# Minibinder swaps against a KTSC domain-containing protein

The target is a KTSC domain-containing protein from Pseudomonadota.

Target sequence: MKRATLAAALSTLFLAAPALANQTYVCTHGDKQRVISVVYATEGQTVPCEVTYDKGMGAESLWQAQNLAGYCEEQAAAFVEKQRGWGWTCTQQ

Starting binder: GRRRLIRRLFLALSRALQEQMEAQLQEIEQNQNVASKIADMLGESEEQVRREQRRAAERMMRMVRAHYQLQMAILRLAAAAA

Predicted structure:
């Protein structure tokens, strides 16, 4: 009972580790580069946040959250995996 | 009295938890509005992007609601113990 209740509460969307700095992924393929970032607006807090994507024409904001911790981190991770599925090499900075 | 204070606190916390859940669900819905922009940037069909995002949104909404139900269950137990 206790472990099952804790497991339901511990979904990855709600228990993202506190991010103390912006998270940046640089994805490369040949000489091309794409940058995916989780940007935090408030020091010491994981919301508000946004996910930005830059294909070399300036960063575009794709997803944002004001109230749902873990949302930006999950969206960014999934988007990085999509790039890897297309053959890009992505490393977190 | 003390019982009246505990009851008022329970009601206020219950309302705050529901408002938080509703704000989180609304955020997930609002993030669906950029499918055409994402499709253009990725070179994918807008329909495919919309389907992928809807599935992810539905999963996240289920998790948000489940978390709310857990919070309410804990609050009810705390109120009953007081």
């Amino acid at each position: 009972m206790k472990r099952a209740t804790l497991a339901a509460a511990l979904s990855t969307l709600f228990l993202a580790a506190p991010a103390l700095a912006n998270q940046t992924y640089v994805c490369t393929h040949g000489d091309k580069q794409r940058v995916i970032s989780v940007v935090y607006a408030t020091e010491g807090q994981t919301v508000p946040c946004e996910v930005t994507y830059d294909k070399g024409m300036g960063a575009e904001s794709l997803w944002q959250a004001q109230n749902l911790a873990g949302y930006c981190e999950e969206q960014a991770a999934a988007f990085v995996e999509k790039q890897r599925g297309w053959g890009w090499t992505c490393t977190q900075q | 009295g003390r019982r009246r204070l505990i009851r008022r606190l329970f009601l206020a916390l219950s309302r705050a938890l529901q408002e938080q859940m509703e704000a989180q669900l609304q955020e997930i819905e609002q993030n669906q509005n950029v499918a055409s922009k994402i499709a253009d940037m990725l070179g994918e069909s807008e329909e495919q992007v919309r389907r992928e995002q809807r599935r992810a949104a539905e999963r996240m909404m289920r998790m948000v609601r489940a978390h709310y139900q857990l919070q309410m269950a804990i609050l009810r137990l705390a109120a009953a113990a007081a």

All structures and binding effects here are computed predictions; none are measured.

## The loop and nearby helix 1

Round 1 makes E44L in the loop of the starting binder, the first template for swaps. Predicted binding after E44L is far weaker. E44 forms a salt bridge with target K82 and rests against W86, whereas the leucine variant cannot be placed reliably. Losing the charge pair is the likely cause.

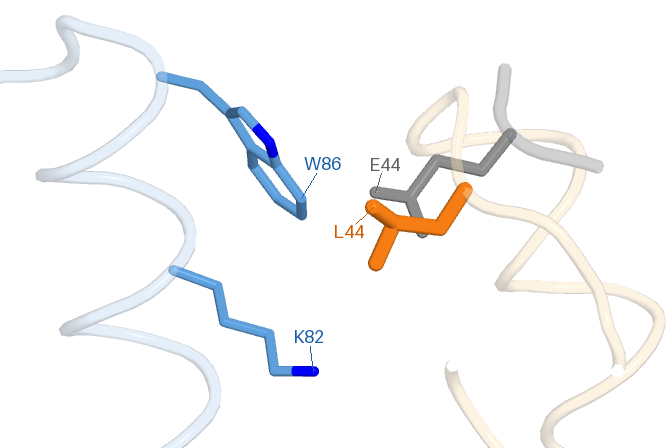
E44L with target K82 and W86, showing the old side chain in gray, the new in orange and target residues in blue. In every panel, a dashed line is a polar contact in that particular model; a bond that most other predictions lack is treated as absent in the text.

Round 2 tries I38V in helix 1. Per the model, binding moves downward from the template. Valine still meets target W63, but binder E27 loses its hydrogen bond to the target L68 backbone, and binder V64 loses touch with that residue. The shorter side chain may seat the helix less well.

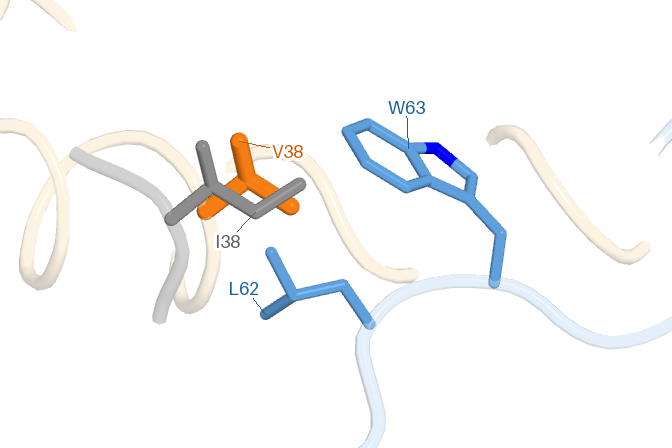
I38V with target L62 and W63.

Round 3 tests L42F, also in helix 1. The variant's predicted binding resembles the template's. Phenylalanine keeps leucine's contacts with target F79, K82 and W86 and adds Q83. This aromatic patch seems to accept a ring without rewarding it, and L42 stays.

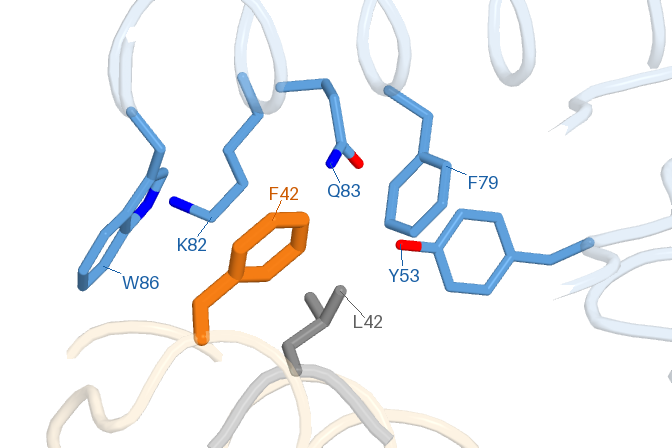
L42F with target Y53, F79, K82, Q83 and W86.

Round 4 brings V34T to helix 1. Honestly, the mutant looks like a wash in the model. Valine only grazes target L62, and the more polar threonine makes no lasting contact. The pose shifts: binder R59 gains a salt bridge to target E74, while binder E27 loses some hydrogen bonding. These changes may offset each other, and the swap is dropped.

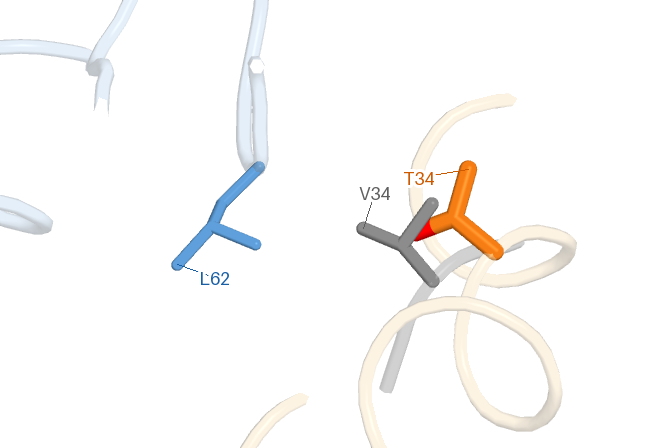
V34T with target L62.

## Helix 2 and the aromatic contacts of helix 1

Round 5 places M63Y in helix 2. Per the model, it probably leaves recognition of the target intact. Methionine has no stable partner, while tyrosine reaches target L15. The binder shifts with the same trade of polar contacts as in round 4, and the template is unchanged.

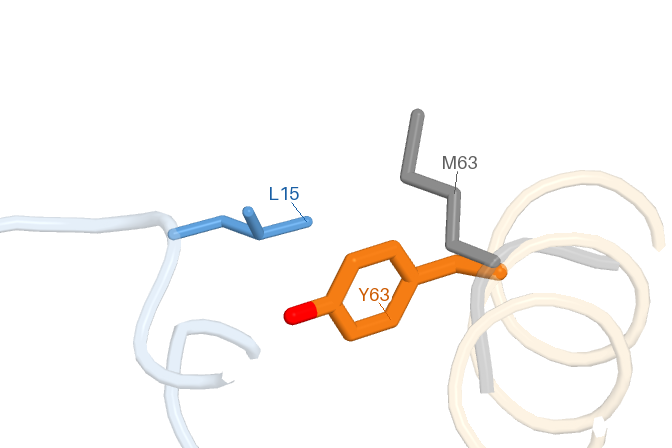
M63Y with target L15, the old binder overlaid on the new pose.

Round 6 makes A78L near the end of helix 2. Computed binding is about the same. Neither side chain holds a contact with the target, so the added hydrophobic surface apparently goes unused. A78 stays.

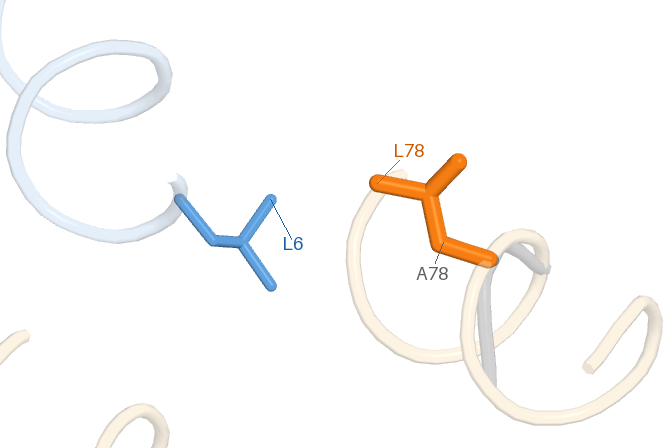
A78L with target L6, the old binder overlaid on the new pose.

Round 7 returns to helix 1 with I38E. Modelled binding moves sharply downward from the template. Isoleucine lies against target W63, and with glutamate no dependable complex emerges. Burying a charge there is probably costly. Together with I38V, this suggests the position needs both bulk and hydrophobicity.

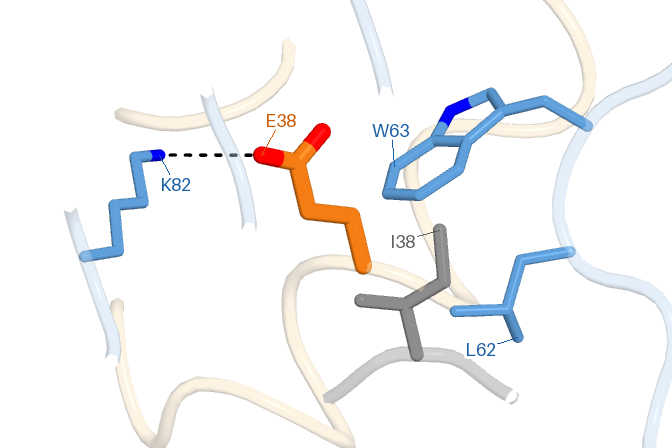
I38E with target L62, W63 and K82.

Round 8 tests H67Q in helix 2. The variant's predicted binding trails the template's. Neither histidine nor glutamine engages the target consistently here, so the contacts do not explain the loss.

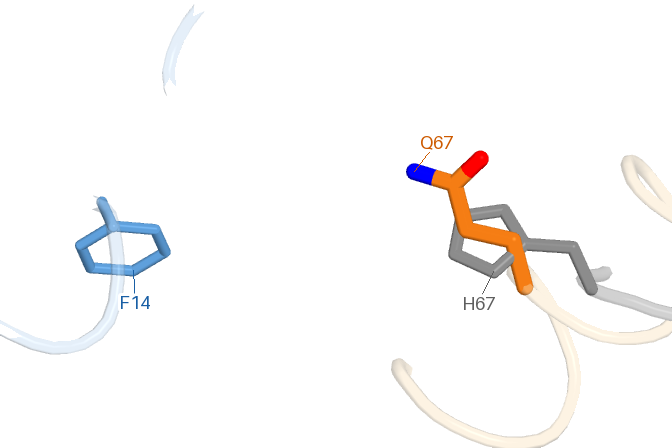
H67Q with target F14.

Round 9 tries M41L in helix 1. In the model, this mutant looks like an improvement. Leucine keeps the packing against target Y53 and the backbone hydrogen bond to K55, and touches E60 in place of L62. Being branched and less flexible than methionine, it may settle more readily against this strand surface. M41L joins the template.

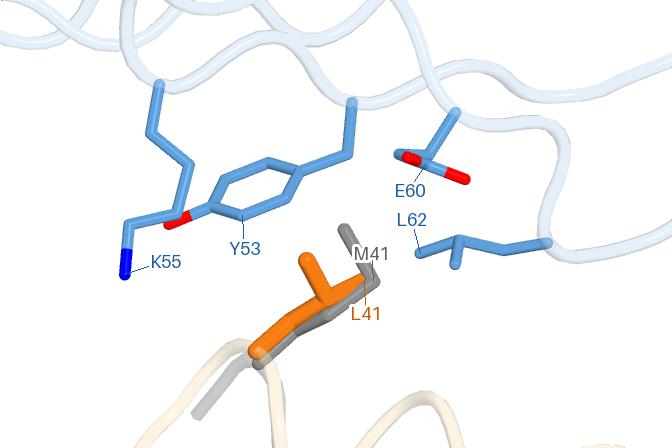
M41L with target Y53, K55, E60 and L62.

Round 10 puts V64W in helix 2. Per the model, it severely impairs recognition of the target. Valine sits against target L68, whereas tryptophan meets A69 in a shifted pose. Some packing is gained, but binder N31 leaves target W63, binder V34 leaves target L62, and the salt bridge from binder K37 to target E60 breaks. The large ring plausibly levers helix 1 out of place.

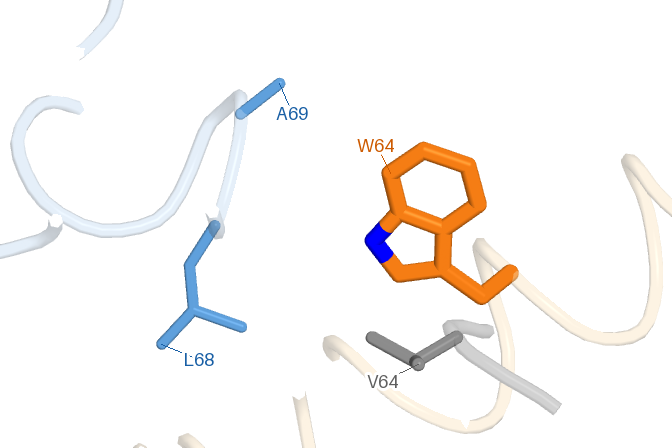
V64W with target L68 and A69.

Round 11 introduces S36P in helix 1. Predicted binding after the swap is stronger. Neither residue has a persistent target contact, so there is no direct explanation. Proline restricts the backbone and might favor a helix shape that suits the neighboring interface residues. The template now carries S36P+M41L.

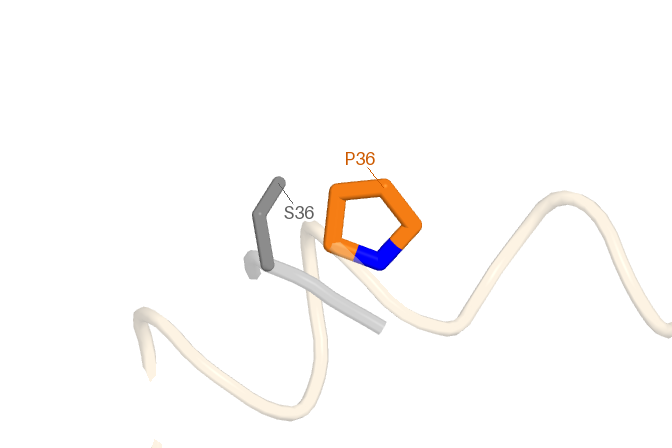
S36P, with no target residue near enough to draw.

Round 12 repeats A78L on this template. Per the model, binding moves essentially neither up nor down. As before, neither alanine nor leucine at the tip of helix 2 finds a lasting partner, and the swap is left out.

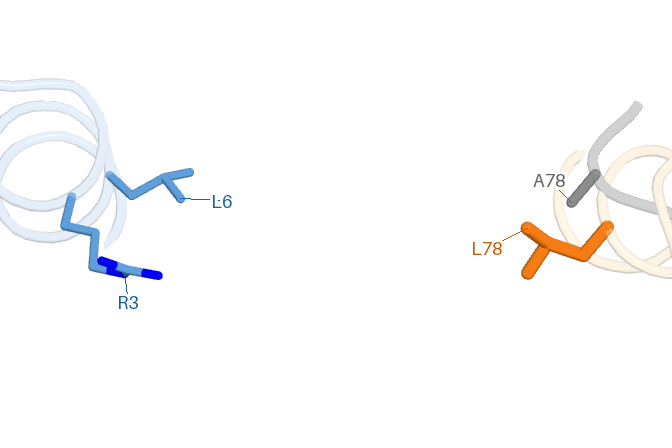
A78L with target R3 and L6.

## Helix 1 at the target's Q66–L68 loop

Round 13 tests E27Y. The variant's predicted binding falls far behind the template's. E27 lies along target A65, Q66 and N67 and hydrogen-bonds to the backbone of Q66, N67 and L68. With tyrosine, the binder's placement becomes uncertain. A compact carboxylate can gather neighboring backbone NH groups in a way that a bulky phenol presumably cannot.

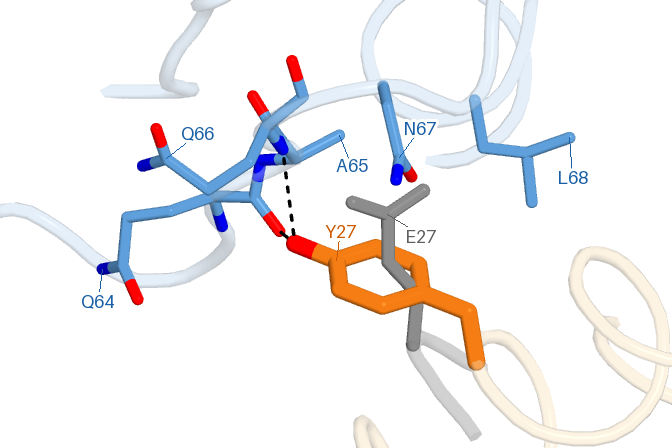
E27Y with target Q64, A65, Q66, N67 and L68.

Round 14 tries Q24F, one turn earlier. Honestly, the modelled mutant looks like a big step backward. Phenylalanine still touches target N67 and L68 but cannot make glutamine's hydrogen bond to the N67 backbone. Despite new packing elsewhere, binder I28 loses target L68 and Y71, and binder N31 loses target W63. The amide may help keep this stretch aligned.

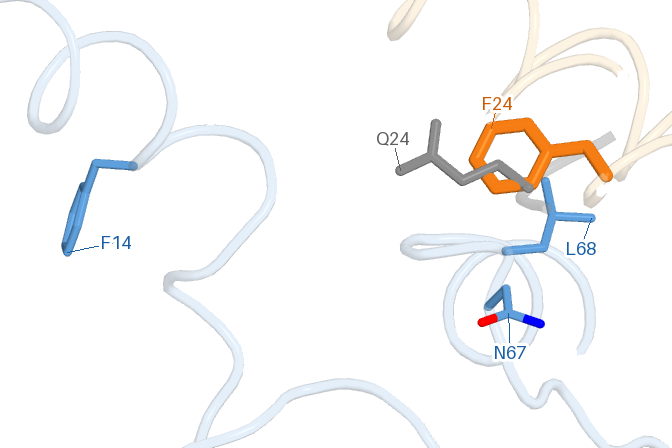
Q24F with target F14, N67 and L68.

## Along helix 2

Round 15 makes R76F. Per the model, it greatly impairs recognition of the target. Neither residue contacts the target steadily, yet binder I28, N31 and V34 lose their packing with target Y71, W63 and L62, respectively. The effect of replacing this charge with a ring appears indirect, and its route is unclear.

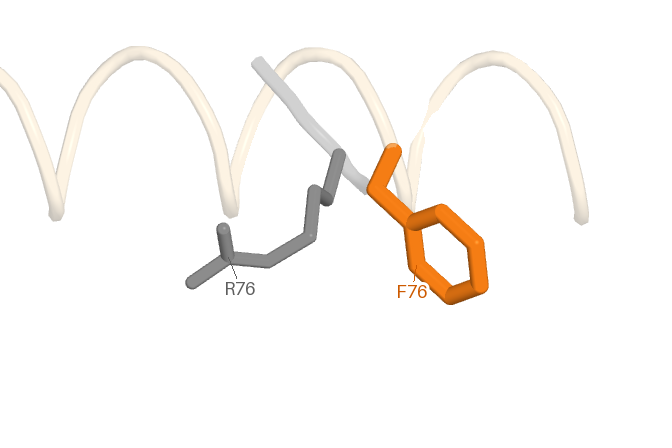
R76F, the old binder overlaid on the new pose, with no target residue near enough to draw.

Round 16 brings L70I. Expected binding is about the same. These similarly sized aliphatic residues both lack a stable target contact, which fits the neutral result. The template keeps L70.

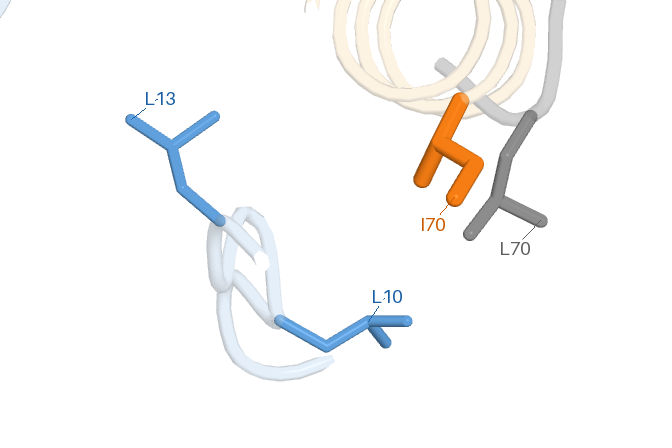
L70I with target L10 and L13.

Round 17 tests Q53L, early in helix 2. Computed binding drops steeply from the template. There, Q53 both hydrogen-bonds to target W63 and leans against it, while the leucine variant yields no trustworthy pose. Leucine offers similar bulk without an amide, so the polar interaction probably matters.

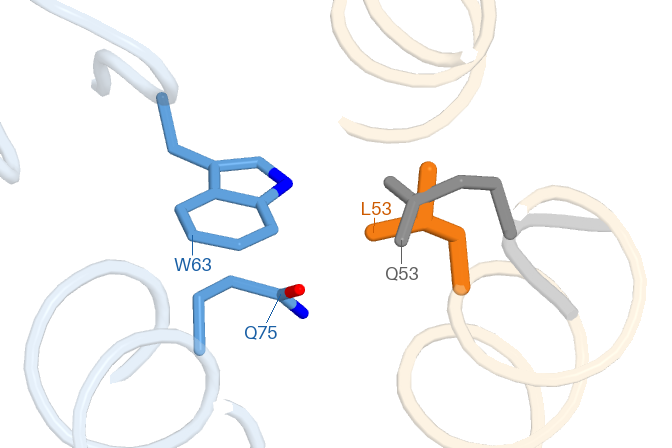
Q53L with target W63 and Q75.

Round 18 tries Q71M. The variant's predicted binding trails the template's by a wide margin. Glutamine brushes target L10 and S11, and methionine only L10, a difference that explains little. Farther away, binder E27 and A56 gain packing, but binder I28 loses target L68 and Y71, and binder N31 loses target W63. That loosening of helix 1 may account for the result.

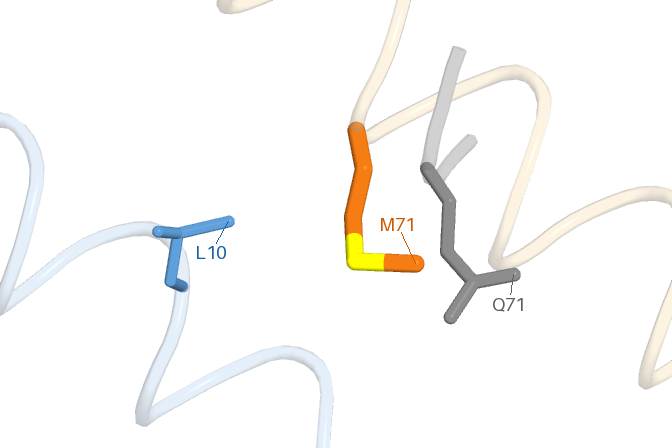
Q71M with target L10, the old binder overlaid on the new pose.

Round 19 makes L70F. In the model, this mutant looks like a large step backward. Like leucine, phenylalanine holds no target contact. Binder E27 trades packing on target N67 for L68 and loses its hydrogen bond to the L68 backbone, while binder I28 leaves target Y71. Since isoleucine is tolerated, the ring's size or shape is the likely problem.

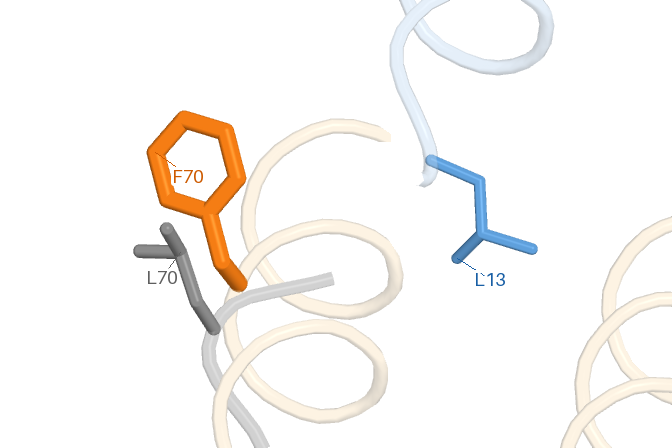
L70F with target L13.

## The whole interface

The best design is S36P+M41L, which has a confidently modelled interface and is predicted to bind far better than the starting binder.

Final binder: GRRRLIRRLFLALSRALQEQMEAQLQEIEQNQNVAPKIADLLGESEEQVRREQRRAAERMMRMVRAHYQLQMAILRLAAAAA

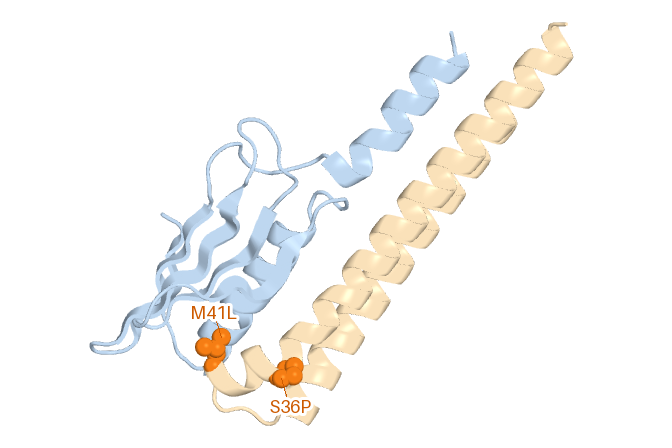
The final complex, with the target pale blue, the binder pale orange and the S36P and M41L side chains as orange spheres.

The predictions favor a binder whose first helix combines polar anchors with fitted hydrophobic packing. Binder Q24 and E27 offer an amide and a carboxylate to the backbone of the target's Q66–L68 loop. Binder I28 and N31 together cover target L68, Y71 and W63; neither is swapped, but their contacts recede in several poorly faring variants. Against the target's strands, the preferred residues are isoleucine at binder position 38 and leucine at 41, with proline nearby at 36. Position 42 takes leucine or phenylalanine against target F79 and W86.

Beyond helix 1, the models favor binder E44 paired with target K82, the amide of binder Q53 at target W63, and the compact binder V64 against target L68. They disfavor aromatic replacements at binder positions 24, 27, 64, 70 and 76, a charged or shorter side chain at 38, and leucine at 44 or 53. They also favor keeping binder H67, Q71 and R76, whose replacement weakens predicted binding even though they make little or no direct contact.